Designing an antibody against a DUF1841 family protein

The target is a bacterial protein of the DUF1841 family, or possibly one domain of it.

Target sequence: MHYDPFEVPDPKSWLALDEQERLDLTRDYHRRARIRVPNGAEELHALFHTVVETQIALGDATPAQRTAKRLMDEGLDRHEAIHAIGSVLAEHIHDLMTKPHPSGNRNPAYFAALENLTAESWRQSG

Starting antibody Fv: VH: EVQLVESGGGLVQPGGSLRLSCAASGFFLALYFMHWVRQAPGKGLEWVGWIFALYDKTDYADSVKGRFTISADTSKNTAYLQMNSLRAEDTAVYYCARDDDGLAYWGQGTLVTVSS VL: DIQMTQSPSSLSASVGDRVTITCRASQDIDDDLAWYQQKPGKAPKLLIYSADSLQSGVPSRFSGSGSGTDFTLTISSLQPEDFATYYCQQYYTRRLTFGQGTKVEIK

Co-folded model of the target and the binder:
């Protein structure tokens, strides 16, 4: 399977891969595209990118697919939309570790944050 | 699709060591709090500890602190429980579980028997 | 650590009975309480999370209530497959603690 984040992968084909195969495709794209991230966090970036693509492939099971579409309607390209969703996911995962009260691990806080995400808010948080 | 499979249980003498594995599939283990929970024969459930592998953080019940170590190999999507200085009271079925606002996913368990 | 006390430790009931199990926390745990069912030789199965939210795939005859320190699991009409041991568990902290369990037996 060839992966390009500017094209929607076939959901059936994507979901048929295991989690490591999906991560390998994302890593390979980031290496070919020479993507660098702050603080040398390329592996973590690829991990969240992979999780977001999987959430999108699952359709209506999460808000990720409709959020990506909305962000693109608001002016982001598909790769930017994935990264914007990934930043919300990363913040949610960080909050699970750092908050003293561990409630909300069922993603309602993450889902609510996706519903509030805009292209403008992501650009400003930059 | 989420599956957890424990392995590595067996018979061990007091003072001995044993390493348990929890192989995960269907999700990235590093992104969740993963717990070890044990149950002595005929007894209730007892929390042993957790790992959050993304941040390489752990915590342990007082009954096992200093003797047990939880670790993970994210490239194998597997968590480990290293048990040292084993005692008879450590005899139990050991489960790994994923934390989803409650422990929604459990492995089948692996039996550890500490006996001379 | 937070102590969880279940009552009763065991009970006998008939198919069709309404069964109530209680759980008390040693401090306020908001609604961060889960209920599990366990059958012999099997791993626990999550029934209720957040004190009153039904886990996917769990029959609607199971319900939970309470907040703070006092919690209740109710089985509205006991079925043959419900004879099991039930545990409450707090996750107000990540240092999880369980109640001692309640065995529900056929009368």
């Amino acid at each position: 399977m060839h992966y390009d984040p500017f094209e929607v992968p076939d959901p059936k084909s994507w979901l048929a891969l295991d989690e490591q195969e999906r991560l390998d495709l994302t890593r390979d794209y980031h290496r070919r595209a020479r993507i660098r991230v702050p603080n040398g966090a390329e592996e973590l970036h690829a991990l969240f990118h992979t999780v977001v693509e999987t959430q999108i492939a699952l359709g209506d099971a999460t808000p990720a697919q409709r959020t990506a579409k909305r962000l693109m309607d608001e002016g982001l390209d598909r790769h930017e939309a994935i990264h914007a969703i990934g930043s919300v996911l990363a913040e949610h995962i960080h909050d699970l570790m750092t908050k003293p009260h561990p409630s909300g691990n069922r993603n309602p806080a993450y889902f609510a944050a996706l519903e509030n995400l805009t292209a403008e808010s992501w650009r400003q948080s930059g | 699709e989420v599956q957890l499979v424990e392995s590595g249980g067996g018979l061990v003498q007091p003072g001995g060591s044993l390493r348990l594995s929890c192989a995960a599939s269907g999700f990235f283990l590093a992104l969740y709090f993963m717990h070890w929970v044990r149950q002595a024969p005929g007894k209730g459930l007892e929390w042993v500890g957790w790992i959050f592998a993304l941040y390489d953080k752990t915590d342990y019940a007082d009954s096992v602190k200093g003797r047990f170590t939880i670790s993970a190999d994210t490239s194998k999507n597997t968590a480990y429980l290293q048990m040292n200085s084993l005692r008879a009271e450590d005899t139990a079925v050991y489960y790994c579980a994923r934390d989803d606002d409650g422990l929604a996913y459990w492995g089948q368990g692996t039996l550890v028997t500490v006996s001379s | 650590d937070i102590q969880m006390t279940q009552s009763p430790s065991s009970l006998s009931a008939s198919v069709g009975d309404r069964v109530t199990i209680t759980c008390r926390a040693s401090q306020d745990i908001d609604d961060d309480l889960a209920w599990y069912q366990q059958k012999p030789g099997k791993a626990p199965k999550l029934l209720i999370y957040s004190a009153d939210s039904l886990q996917s795939g769990v029959p609607s005859r199971f319900s939970g209530s309470g907040s703070g320190t006092d919690f209740t699991l109710t089985i509205s009409s006991l079925q043959p497959e419900d004879f099991a041991t039930y545990y409450c568990q707090q996750y107000y902290t990540r240092r999880l603690t369980f109640g001692q369990g309640t065995k529900v037996e056929i009368k």

The site combines a largely hydrophobic helical surface, including L44, L47, V51, I93 and M97, with a more polar loop from K99 to R106. Antibody residues carry H: or L: for heavy or light chain, target residues have no prefix, and numbering is sequential along each chain. Every structure and binding outcome here is computed, not measured.

1. Is H:F52T/L:Y92G worth synthesizing for tighter binding? Probably not; predicted binding is about unchanged. In CDR-H2, threonine keeps the phenylalanine's contact with M97 but loses I93, while glycine in CDR-L3 gives up most of the tyrosine's packing on H101. Nearby contacts rearrange, with H:L54 reaching M97 and H:Y55 reaching T98, which may compensate. The starting design remains the parent sequence.

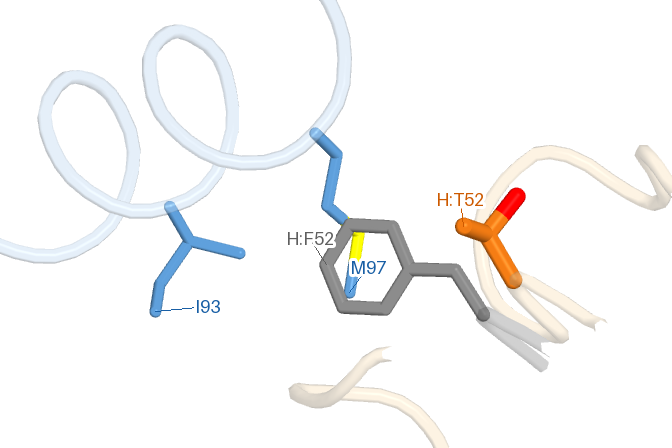
H:F52T beside I93 and M97, with the old side chain gray, the new one orange and target residues blue. Throughout, dashed lines are the polar contacts of just the one model drawn; only those that persist from model to model count as bonds in the text.

2. Does H:L31F make a tighter or a looser binder than the parent sequence? Much looser, by prediction. The CDR-H1 leucine rests on L47; phenylalanine also reaches F48, V51 and I93, and its backbone hydrogen-bonds to N105. These added contacts do not explain the decline, and the mutation is set aside.

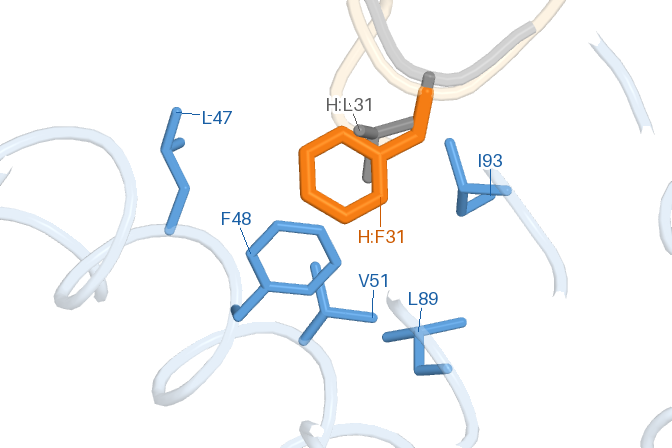
H:L31F with L47, F48, V51, L89 and I93.

3. What is the verdict on H:A30V? Favorable: stronger predicted binding. Alanine at this CDR-H1 position makes no lasting contact, whereas valine grazes L47, and H:Y32 now lies against N105. A little more hydrophobic bulk plausibly suits the edge of the helical patch. This variant becomes the parent sequence.

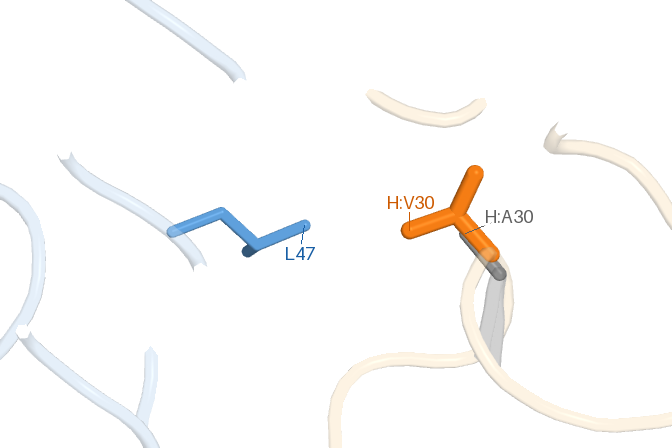
H:A30V beside L47.

4. Is L:Y49M/L:T93S better, worse or the same? About the same, in the model. The framework tyrosine lies against R106, while methionine only brushes N105. In CDR-L3, serine loses the threonine's faint touch on P102. Neither contact seems essential, and the parent sequence stands.

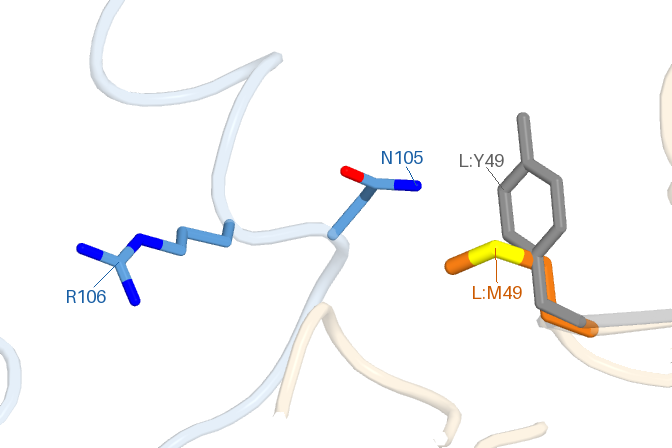
L:Y49M near N105 and R106.

5. Is H:Y55M/H:D100Y positive, negative or null for affinity? Strongly negative, most likely. In the parent sequence, H:Y55 of CDR-H2 hydrogen-bonds to H94 and packs against H94 and M97, while H:D100 of CDR-H3 makes a backbone hydrogen bond with R106. The variant cannot be placed reliably on the target and is dropped. Methionine lacks the tyrosine's hydroxyl and ring, but either mutation could be responsible.

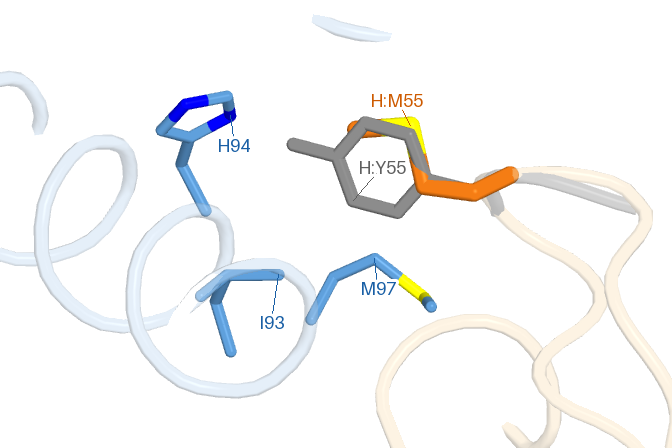
H:Y55M laid onto the parent sequence's pose, with I93, H94 and M97.

6. If the antibody carried H:V30I/H:L54I, would binding strengthen? Yes, it is expected to. H:I30 turns the valine's glancing touch on L47 into real packing. In CDR-H2, H:I54 keeps the leucine's contact with L44 and adds I93. Both seem to fit the hydrophobic surface more closely, though their shares cannot be separated. Both are carried forward.

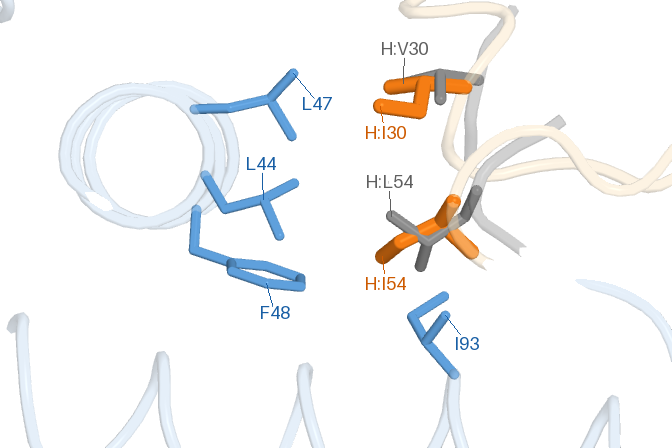
H:V30I and H:L54I with L44, L47, F48 and I93.

7. Is H:F28L/L:Y92L worth making? No, it probably binds far worse. The H:F28 ring in CDR-H1 spans E19, L23, L47, T50 and V51, and L:Y92 rests on H101. With both replaced, no dependable binding arrangement emerges. Since L:Y92 was removed without net harm in the first variant, suspicion falls mainly on H:F28L, whose smaller side chain may not cover that surface. The parent sequence stays.

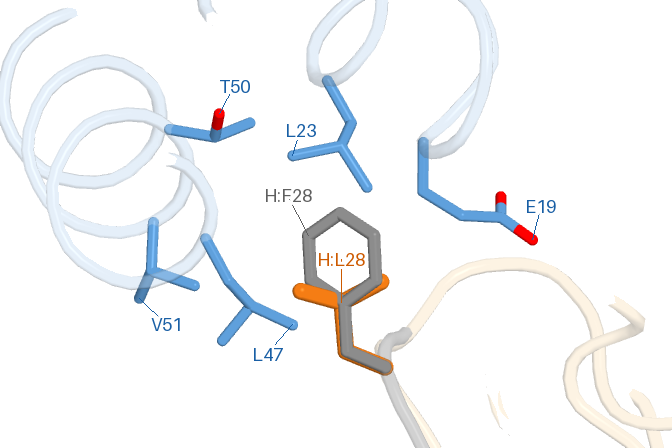
H:F28L superposed on the parent sequence's pose, with E19, L23, L47, T50 and V51.

8. Does H:Y32L/H:Y55I tighten or loosen binding? It is predicted to loosen it greatly. H:Y32 in CDR-H1 has no stable target contact in this parent sequence, whereas H:Y55 engages H94 and M97. The variant's position on the target is uncertain, and it is discarded. Isoleucine cannot supply the hydrogen bond to H94, although losing H:Y32 might also disturb its own loop.

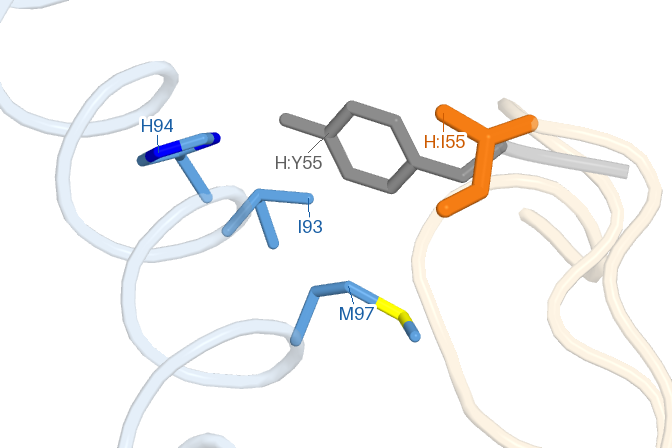
H:Y55I laid onto the parent sequence's pose, beside I93, H94 and M97.

9. How does H:F28V/H:F52Y fare? Unfavorably: much weaker predicted binding, with no trustworthy pose. Valine is probably too short for the surface that H:F28 covers. H:F52 sits against I93, L96 and M97, nonpolar surroundings where an added hydroxyl may also be costly. Neither mutation is kept.

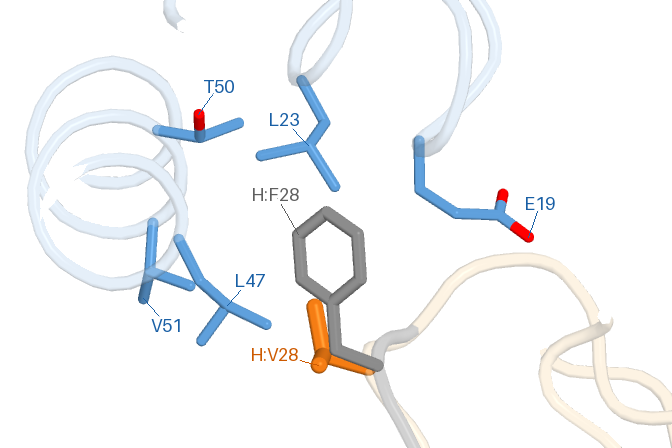
H:F28V overlaid on the parent sequence's pose, with E19, L23, L47, T50 and V51.

10. Is L:T93R better than the parent sequence, worse or the same? Worse, as computed. Neither threonine nor arginine makes a persistent target contact from this CDR-L3 position, so contacts offer no explanation. A second positive charge beside L:R94 might unsettle the loop. Threonine stays.

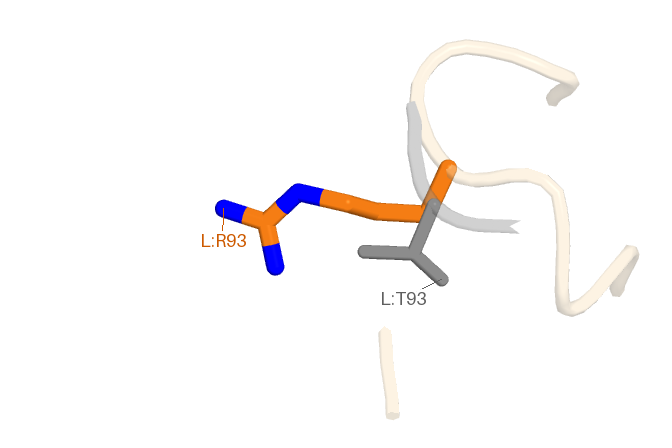
L:T93R, with no target residue close enough to be drawn.

11. How does H:L31F/H:D99L rate for affinity? Positive, most likely. H:L31 touches L47 and F48; phenylalanine adds L44, V51, I93 and a backbone hydrogen bond to N105. In CDR-H3, leucine merely trades the aspartate's light touch on G104 for one on N105. L:R94 also gains hydrogen bonds to the backbone of M97 and K99. H:L31F alone fared badly earlier, so the ring's value appears to depend on context, perhaps H:L99, the isoleucines now at H:30 and H:54, or both. This variant becomes the parent sequence.

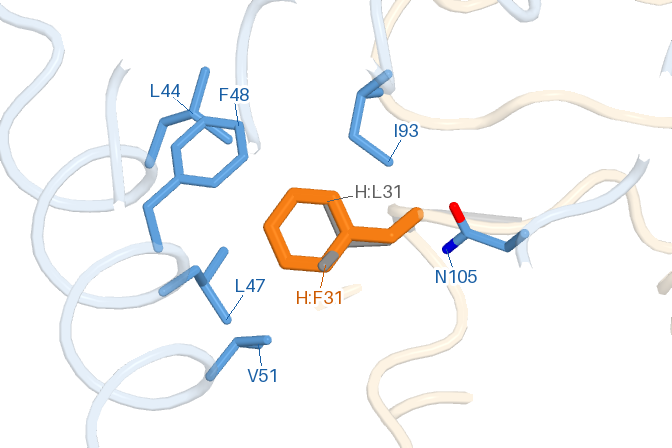
H:L31F with L44, L47, F48, V51, I93 and N105.

12. Would H:G26L/H:F33Y strengthen binding? No, it is expected to weaken it sharply. Both positions lie in CDR-H1, where H:G26 makes a backbone hydrogen bond to E19 and H:F33 presses against L96 and M97. The variant has no convincing pose and is left behind. Leucine may disfavor the glycine's backbone shape, or the new hydroxyl may suit its nonpolar neighbors poorly.

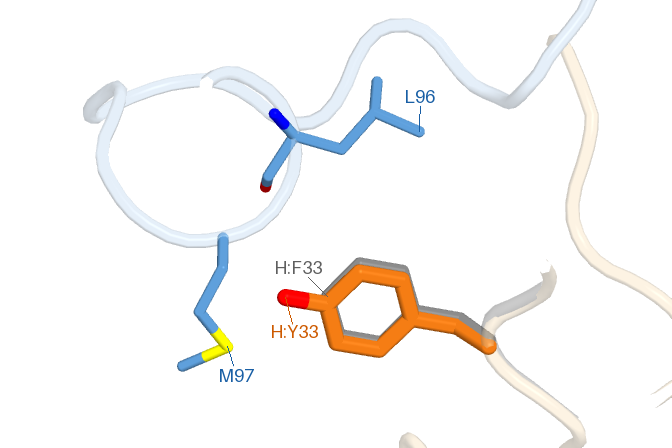
H:F33Y laid onto the parent sequence's pose, beside L96 and M97.

13. Is H:D101A worth synthesizing? No, predicted binding is far worse. This CDR-H3 aspartate only skims S103, G104 and R106. Alanine packs against P100 instead, but the antibody shifts, losing the H:F52 contact with L96 and the hydrogen bonds from H:Y55 to H94 and from L:R94 to the L96 backbone. The aspartate may help position the antibody despite its faint contacts, and it is retained.

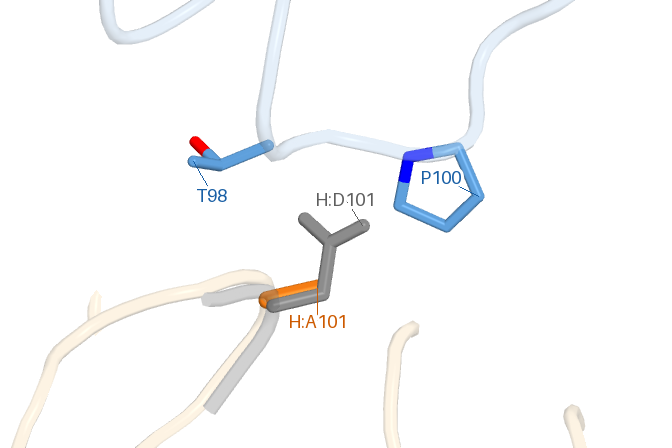
H:D101A with T98 and P100, the old antibody laid onto the new pose.

14. Does H:Y55W/H:D100K bind more tightly or more loosely? Far more loosely, the prediction says, and no reliable pose is found. Tryptophan is bulkier than H:Y55 and lacks its hydroxyl for H94. H:D100 lightly touches S103, G104 and N105, and lysine reverses its charge near a loop bearing R106. Either could do the damage, and neither is kept.

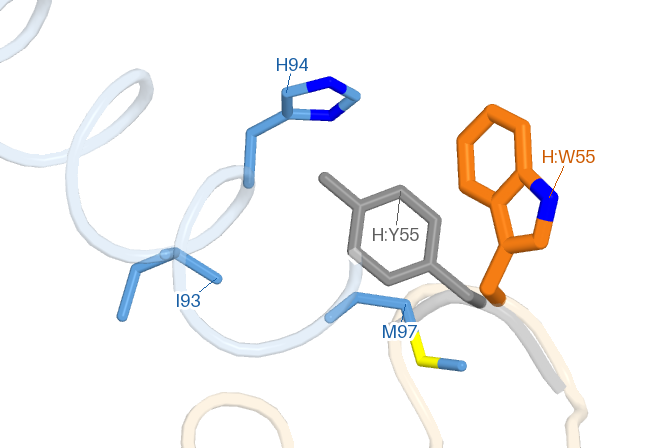
H:Y55W superposed on the parent sequence's pose, with I93, H94 and M97.

The best design is the eleventh variant, which differs from the start by H:A30I/H:L31F/H:L54I/H:D99L. It is predicted to bind far better than the starting antibody, with a confidently modelled interface.

Final sequence: VH: EVQLVESGGGLVQPGGSLRLSCAASGFFLIFYFMHWVRQAPGKGLEWVGWIFAIYDKTDYADSVKGRFTISADTSKNTAYLQMNSLRAEDTAVYYCARLDDGLAYWGQGTLVTVSS VL: DIQMTQSPSSLSASVGDRVTITCRASQDIDDDLAWYQQKPGKAPKLLIYSADSLQSGVPSRFSGSGSGTDFTLTISSLQPEDFATYYCQQYYTRRLTFGQGTKVEIK

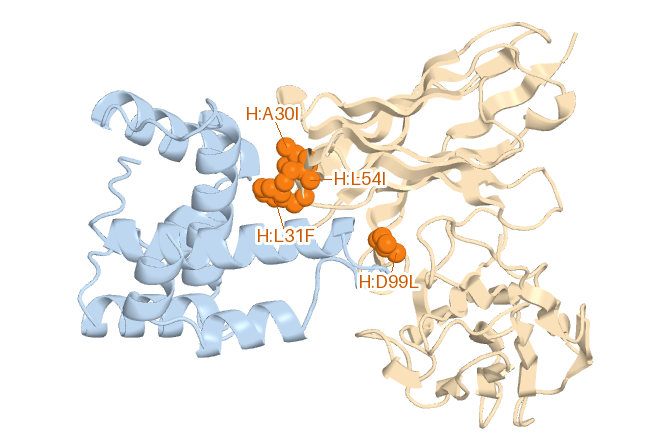
The whole final complex, with the target pale blue, the antibody pale orange and the side chains that differ from the start as orange spheres.

What does this target want from a binder? The predictions favor hydrophobic side chains across its helices: phenylalanine at H:28 over L23, L47 and V51, isoleucine at H:30 against L47, and isoleucine at H:54 against L44 and I93. Phenylalanine at H:31 is favored only in the company of H:I30, H:I54 and H:L99. H:F33 and H:F52 cover L96 and M97, while hydrogen bonds come from H:Y55 to H94, H:G26 to E19 and L:R94 to the target backbone.

The predictions disfavor alanine at H:101 and arginine at L:93, although the original residues make little or no contact. They also argue against shrinking H:F28, replacing H:Y55 or H:D100, or introducing H:G26L/H:F33Y, though each of those mutations is tested only as part of a pair.